Interface preferences of a nanobody designed against a DeoR-family regulator

The target is a bacterial transcriptional regulator of the DeoR family, possibly represented here by a single domain. The modelled site joins the end of a helix and the short strand beyond it to a loop rich in aromatic residues and arginine, and reaches the C-terminus.

Target sequence: MEARGGEDVGAAERRQQILELLCQRRKETVSNLAAELGVCERTIRRDIEMLTLQYPIETVCGRYGGGVKLADWYYQGRRRLTPRQTALLRRLAAGLQGEDLEDMNQILVQFAS

Starting nanobody sequence: QVQLQESGGGLVQPGSSLRLSCAASGFTFSNYDMHWVRQAPGKGPEWVSIIFAGDGNTNYATSVKGRFSISRDNPSKTLYLQMNSLRPEDSAVYYCARGQSIDYYGKGLPAYDYRGQGTQVTVSS

This is the structural model for those sequences.
Amino acid sequence: MEARGGEDVGAAERRQQILELLCQRRKETVSNLAAELGVCERTIRRDIEMLTLQYPIETVCGRYGGGVKLADWYYQGRRRLTPRQTALLRRLAAGLQGEDLEDMNQILVQFAS
Amino acid sequence: QVQLQESGGGLVQPGSSLRLSCAASGFTFSNYDMHWVRQAPGKGPEWVSIIFAGDGNTNYATSVKGRFSISRDNPSKTLYLQMNSLRPEDSAVYYCARGQSIDYYGKGLPAYDYRGQGTQVTVSS
């Protein structure tokens, strides 16, 4: 039972919980979010729409298994590389292949400035 | 005060191209990541693309990757979005948004904030 009468407060808290879960997990299904937070899927979809006003959340289309993810480049509270550090890593990337190049590109997506 | 003014939208046929512009003022444009966000009628907003302040690296939503290209011209304080191979589902009001500064990060702060009037893109056969 909601102890306060304000749905705006409860909805804001739920949206913050969704954002925190996405920050930790990077992606999740609407079904799992609904079950975990004790609300219907329509409520979760509305919450995602509100979060996307300020955060780069992508919806992943799928038959009956719609999901959401944070954009790969976005992490809350992380320190960014300096321009000099970024330039160094880009130079080193030219010599990488396969999995190492994929990892370097992901590092640059997350931290380059 | 921060001002963002979008332009370049229009009514086009599927498969067409458009180039959107965003004129920025009231802040040090070159210090900020810049984004495009779009909103179709009756739907929530959808993040489209980012261009970072430092090295100018870019990233795109999966739905537009390979078709859209974001760019910036720091001297003219202008952001661009080149949209190719347009589809009916790209129809929306497109907004540019100021992101975070190269000089800081902010846990709990928005990743971006958009304040312009937007520019309408309509793709219909």

All structures and outcomes here are computed, and none has been measured experimentally. Numbering is sequential along each chain rather than by an antibody scheme. Each mutant is built on and compared with the running best, initially the starting design, and its mutations are carried forward only if it ranks better.

The mutant F52N+D55R ranks worse. In the binder's CDR2, F52 originally rests against target W73, and D55 forms a backbone hydrogen bond with target S113. Neither replacement holds a steady contact, and binder I102 also leaves S113. Losing aromatic packing and the hold on the C-terminus plausibly accounts for the result.

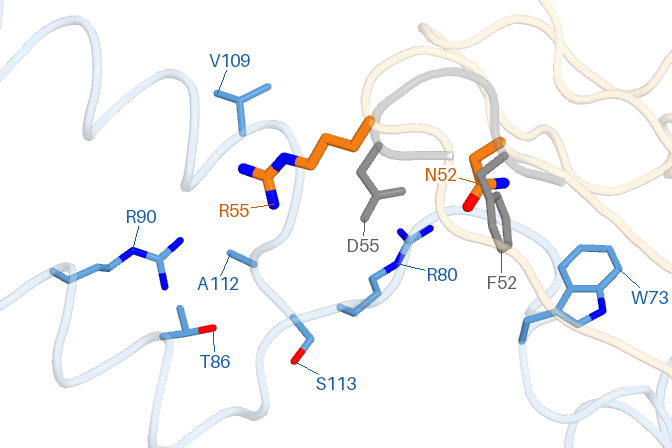
F52N+D55R near target W73, R80, R90 and S113, with old side chains in gray, new ones in orange and target residues in blue. Here and below, any dashes link polar atoms that lie close in one sampled model; a bond that most other predictions lack is treated as absent in the text.

With F52Q+L109Y, computed binding goes down. The glutamine lies against target R80 instead of W73, and binder Y105 also reaches R80. In CDR3, position 109 only grazes target Y55 and Y74 as either leucine or tyrosine, so the lost contact between aromatic rings is the likelier cause.

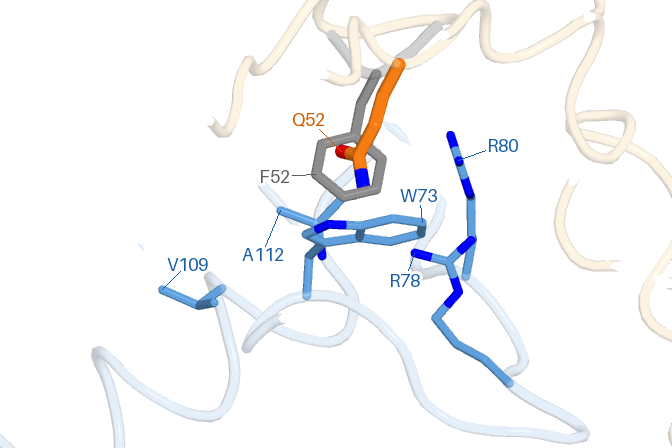
F52Q beside target W73, R78 and R80.

The CDR3 pair S101D+G108I is computed to be unfavorable. Position 101 loses its marginal contact with target R80, while the isoleucine gives position 108 a side chain that meets target Q76. Binder I102 separates from target S113. These small changes do not clearly explain the decline.

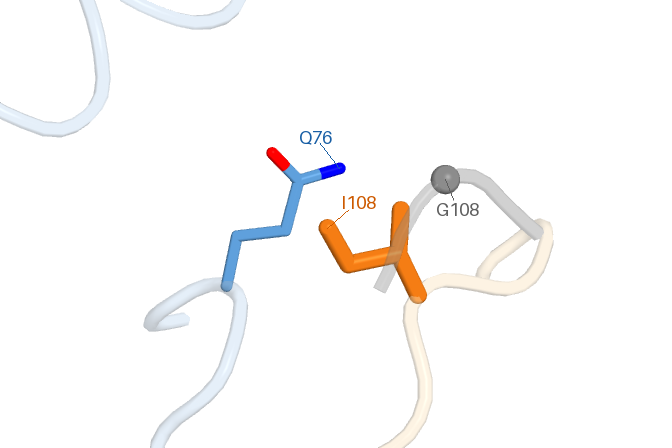
G108I beside target Q76.

I102P+Y104D+Y112F, also in CDR3, ranks about level with the running best. The proline gives up target S113, and position 104 has no steady partner before or after. F112 loses the tyrosine's hydrogen bonds to the backbone of target T52 and Y55, but lies along L53 to P56 and keeps the backbone bond with Q54. The hydroxyl appears dispensable here, although new contacts from binder F52 and Y105 to target R80 may hide a cost.

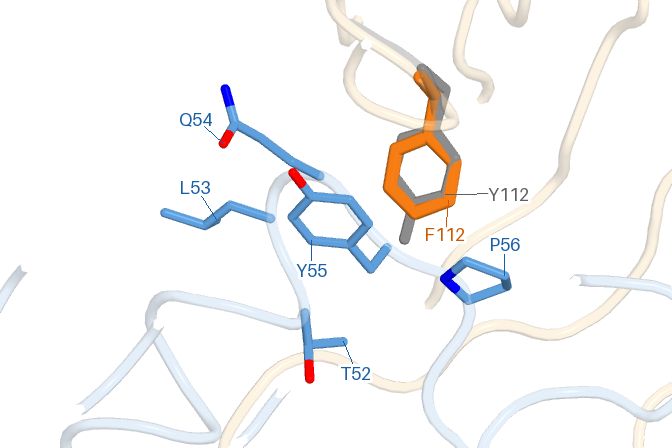
Y112F with target residues T52 to P56.

Computed binding falls sharply for Y105W+Y112N. The tryptophan meets target R78 and R79 just as the tyrosine does. The asparagine, however, retains only packing against target Q54 and none of the hydrogen bonds of binder Y112. This suggests that a short amide cannot span the surface covered by the ring.

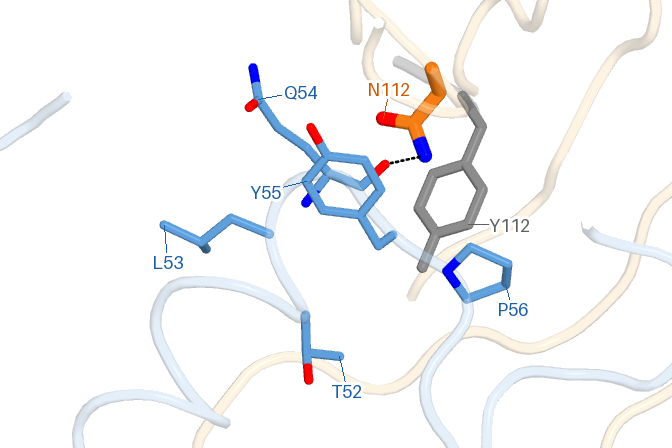
Y112N with target T52, L53, Q54, Y55 and P56.

A111N+Y114P ranks better and becomes the running best. Near the end of CDR3, N111 sits against target Q54 and Y55 but lacks the alanine's backbone bond to Q54 and its contact with Y74. P114 only brushes target L53, on which the tyrosine rests. Binder L109 now reaches target L19 and Q76, and binder P110 trades packing against target Q54 for a backbone hydrogen bond to Y74. Binder T62 loses a hydrogen bond to target E58, and binder I102 leaves target S113. Proline restricts the backbone and may settle the loop, but this mixed exchange cannot credit either mutation alone.

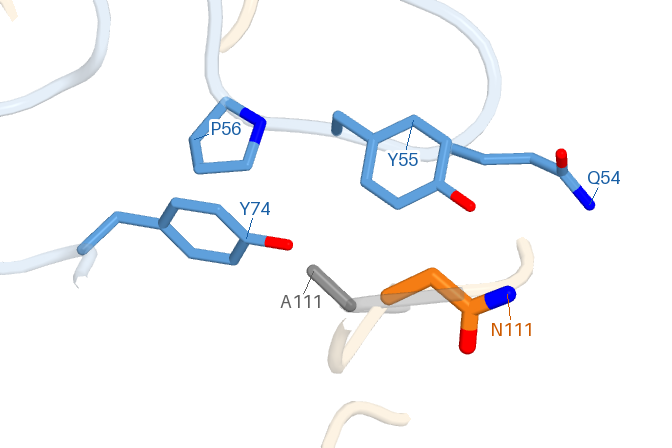
A111N among target Q54, Y55, P56 and Y74.

On this background, L109Y+P110F+Y112T ranks far worse. Y109 loses the leucine's contacts with target L19 and Q76. F110 spreads over target Q54 to P56, W73 and Y74 without the proline's hydrogen bond, while T112 scarcely reaches L53 and Q54. The binder shifts, detaching its N111 and giving its framework W47 a backbone bond with target I57. A new ring at 110 apparently cannot replace the one removed from 112.

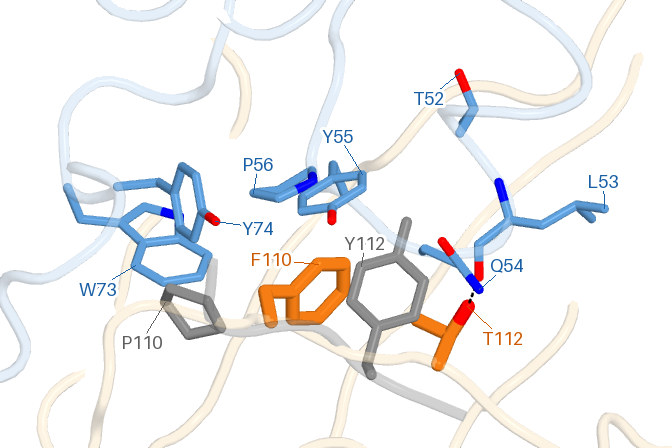
P110F+Y112T with target T52 to P56, W73 and Y74.

Computed binding is essentially unchanged by I50N+G54N+D55S in CDR2. N50 still contacts target W73, and position 54 stays at the fringe, near target P83 and S113. In the running best, binder D55 has a salt bridge with target R90 and a backbone bond with S113; serine replaces these with a hydrogen bond to the backbone of target A112. The charge pair therefore seems replaceable in this combination.

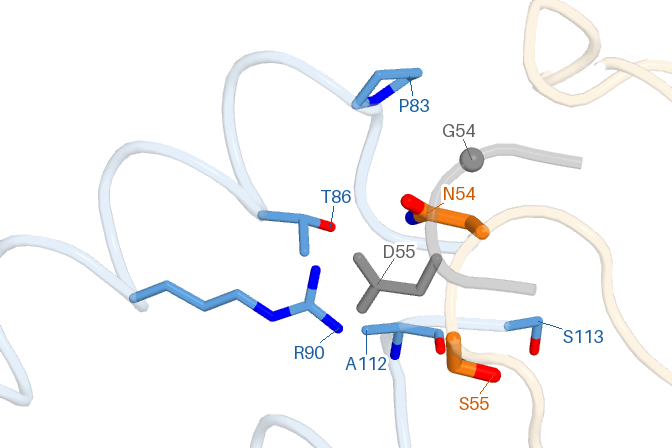
G54N+D55S near target P83, T86, R90, A112 and S113.

N59M+Y112L is computed to be strongly unfavorable. Beforehand, N59 in CDR2 touches target W73, and binder Y112 covers target L53 to P56. The mutant cannot be placed reliably on the target, so its contacts are unknown. Leucine is hydrophobic but lacks a flat ring, which may matter, although the methionine could also contribute.

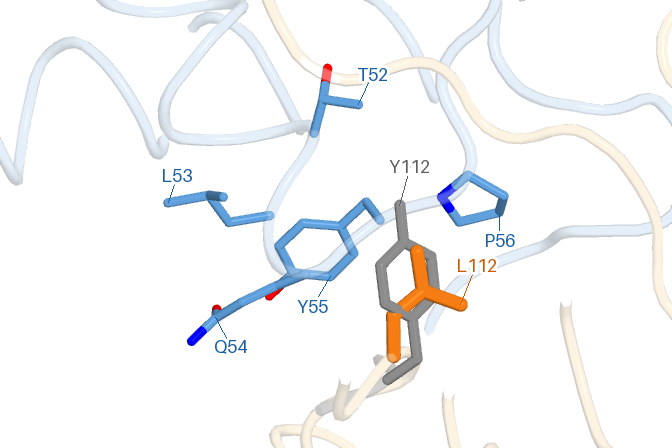
Y112L with target residues T52 to P56.

The mutant D55G+Y112F ranks worse. Glycine keeps the backbone bond with target S113 but cannot form the salt bridge to R90. Phenylalanine again preserves the ring contacts while dropping the hydrogen bonds to target T52 and Y55, and binder L109 leaves target L19. Since earlier mutants tolerate losing either the salt bridge or the hydroxyl, the cost may come from losing both, or from glycine's flexibility.

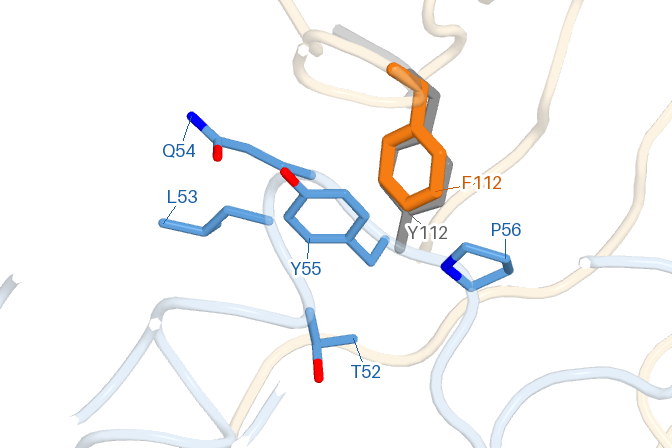
Y112F alongside target T52, L53, Q54, Y55 and P56.

With Y105A+P110A, computed binding drops steeply. Position 105 is peripheral both before and after, while position 110 moves its backbone hydrogen bond from target Y74 to Q54. The binder settles differently: its CDR1 residue H35 moves from target W73 to Q54, and its P45 and W47 lose target T52 and E58, respectively. The replaced residues may support the shape of CDR3 more than their modest contacts imply.

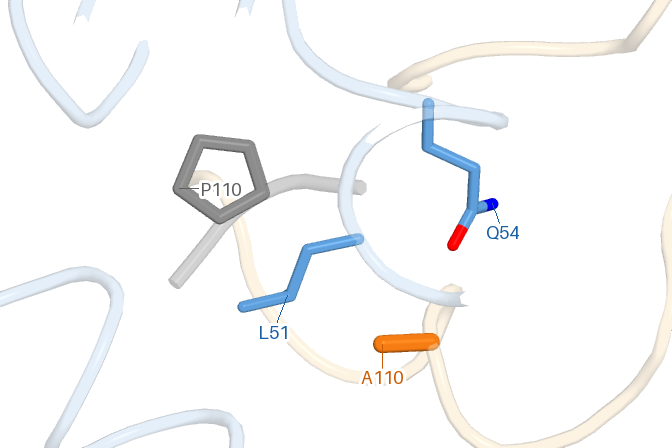
P110A near target L51 and Q54, with the old binder laid onto the new pose.

Y104D+G108H+N111A is computed to be favorable and becomes the running best, retaining P114. The histidine reaches target Q76, where glycine has no steady contact. Restoring A111 recovers the backbone bond with target Q54 and the packing against Y74. Binder T62 regains its hydrogen bond to target E58, binder P110 returns from target Y74 to Q54, and binder F52 gains target S113, while binder L109 releases target L19 and Q76. Position 104 still has no steady partner, so any effect of the aspartate is probably indirect. The individual contributions remain unresolved.

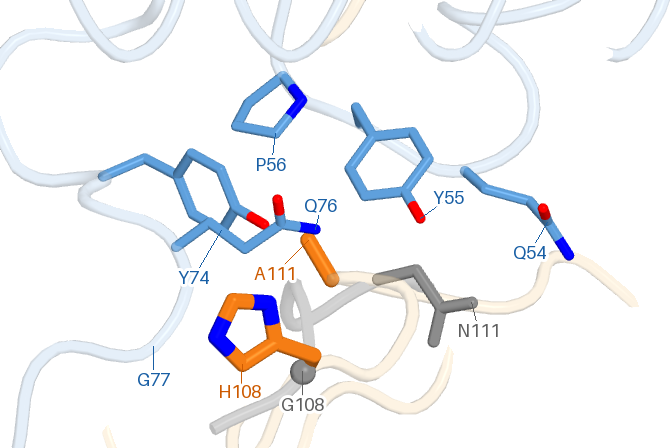
G108H+N111A with target Q54, Y55, Y74 and Q76.

H108Y+Y112W ranks much worse. Tyrosine at 108 maintains the contact with target Q76. W112 still covers target L53 to P56, but a hydrogen bond to the L53 backbone replaces those with T52, Q54 and Y55. Binder P45, F52 and A61 lose target E49, S113 and E58, respectively. The larger indole may be unable to fit while preserving the backbone pairing.

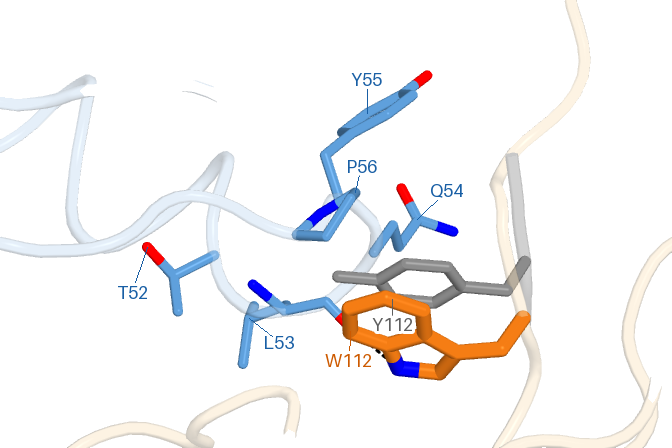
Y112W with target residues T52 to P56.

For K107Y+Y112R+P114F, computed binding goes down by a wide margin. Y107 gains packing and a backbone hydrogen bond with target R79, whereas the lysine only skims G77. R112 bonds to all of the tyrosine's hydrogen-bond partners and to target L53, yet no longer packs against L53 or P56. F114 loses the proline's contact with target M1, and binder A111 leaves target Y74. Hydrogen bonds seem insufficient to offset the lost packing, although removing the proline may also matter.

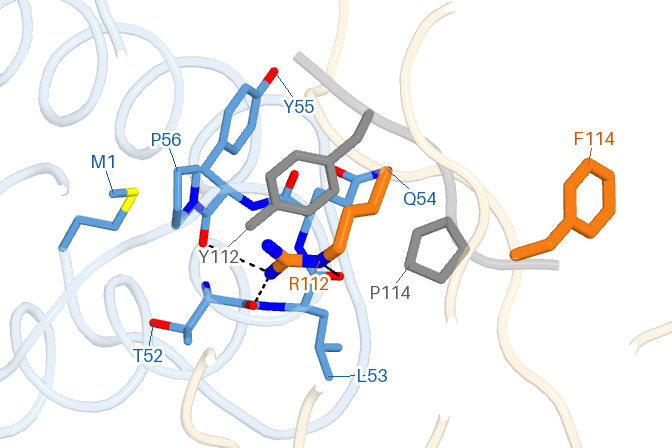
Y112R+P114F with target M1 and T52 to P56.

K107Y+P114Y is computed to be unfavorable. Y107 hydrogen-bonds to target R79, and position 114 exchanges target M1 for L53. Binder D33 gains a salt bridge with target R80, while binder F52 leaves target S113. The contacts do not readily explain the outcome, though it is consistent with a benefit from proline at 114.

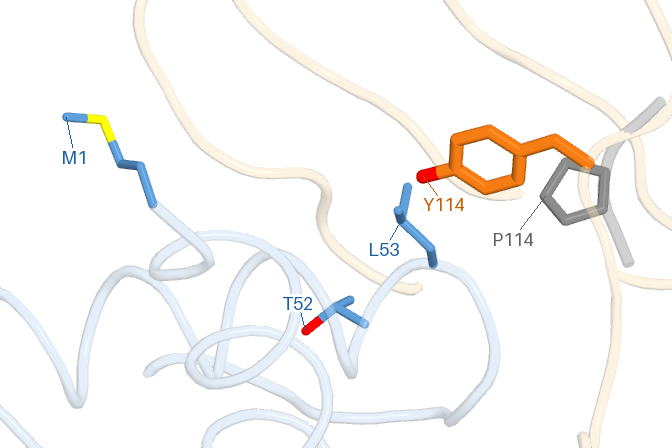
P114Y near target M1, T52 and L53.

F52Y+Y112P ranks far below the running best. Y52 only grazes target W73 and R80, against which the phenylalanine sits closely. P112 touches target M50 and Q54 without hydrogen bonds, and the binder moves, drawing its H35 off target W73 and its W47 off target E58. Proline lacks both an aromatic ring and a backbone amide hydrogen, which probably makes it unsuitable for pairing with this segment.

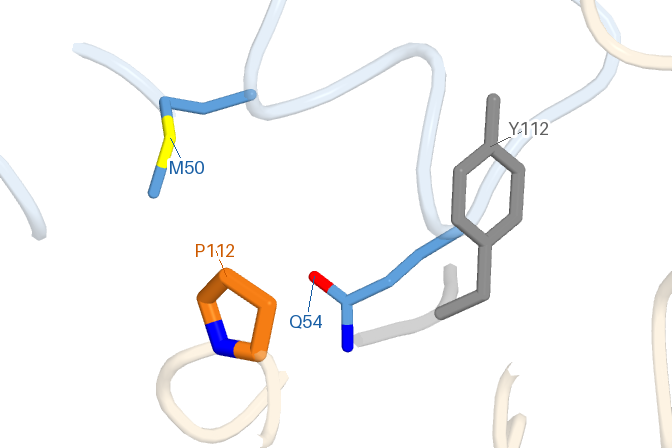
Y112P near target M50 and Q54, with the old binder laid onto the new pose.

Computed binding goes down greatly with F52L+G54A+Y112D. L52 meets target R79 in place of W73, R80 and S113, and neither A54 nor D112 holds a steady contact. In the displaced binder, H35 turns from target W73 to Q54 and Y55, and D55 loses its salt bridge with target R90. A short, charged side chain is probably a poor match for the surface that the tyrosine ring covers, though the CDR2 mutations may add to the loss.

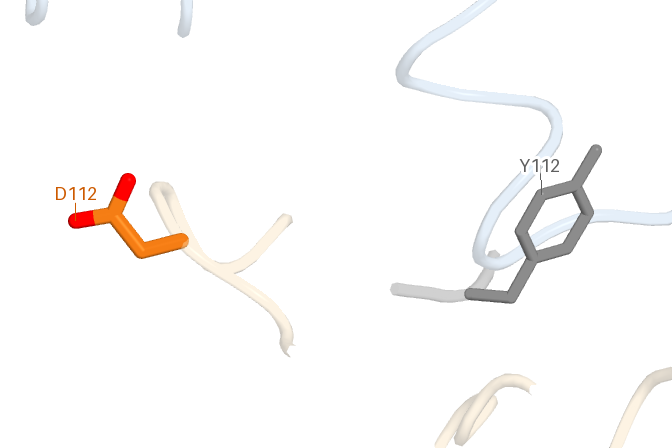
Y112D with the old binder laid onto the new pose and no target residue close enough to draw.

The overall best design is the starting nanobody with Y104D+G108H+Y114P, position 111 having returned to alanine. It ranks better than the start, and its interface is predicted with moderate confidence.

Final nanobody sequence: QVQLQESGGGLVQPGSSLRLSCAASGFTFSNYDMHWVRQAPGKGPEWVSIIFAGDGNTNYATSVKGRFSISRDNPSKTLYLQMNSLRPEDSAVYYCARGQSIDDYGKHLPAYDPRGQGTQVTVSS

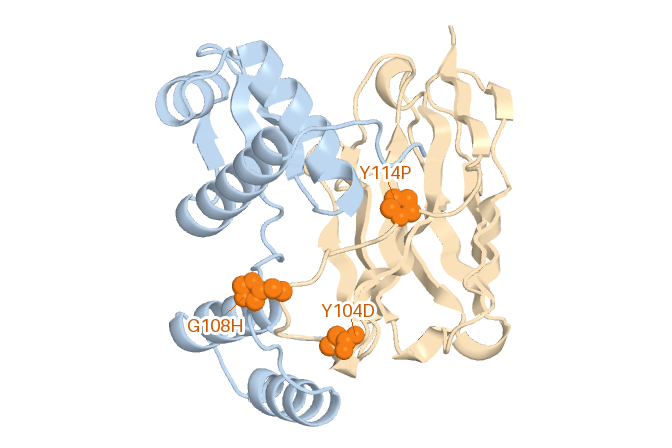
The whole final complex, with the target in pale blue, the binder in pale orange and the side chains that differ from the start as orange spheres.

The predictions favor a binder whose CDR3 lies along target T52 to P56, with binder A111 and Y112 pairing with the backbone of target Q54. Tyrosine at 112 supplies both a ring and a hydroxyl, and phenylalanine is tolerated in one combination. Every mutant with another replacement there, whether small, aliphatic, charged or bulkier, ranks far worse, although each also carries other mutations. The favored loop keeps prolines at 110 and 114 and places histidine at 108 against target Q76, though that contact alone does not ensure a gain.

The other center of the modelled interface is target W73, surrounded by binder H35, W47, I50, F52 and N59. Here the predictions favor phenylalanine at 52, since every mutant replacing it ranks worse. At the edges, they favor aspartate or perhaps serine at binder position 55, facing target R90 and the C-terminus, while the unvaried framework residues P45 and T62 hold target L53 and E58, respectively. The changes to avoid are those that strip the ring from binder 52 or 112, disturb the backbone pairing with target Q54, or remove the CDR3 prolines, even when they add contacts elsewhere.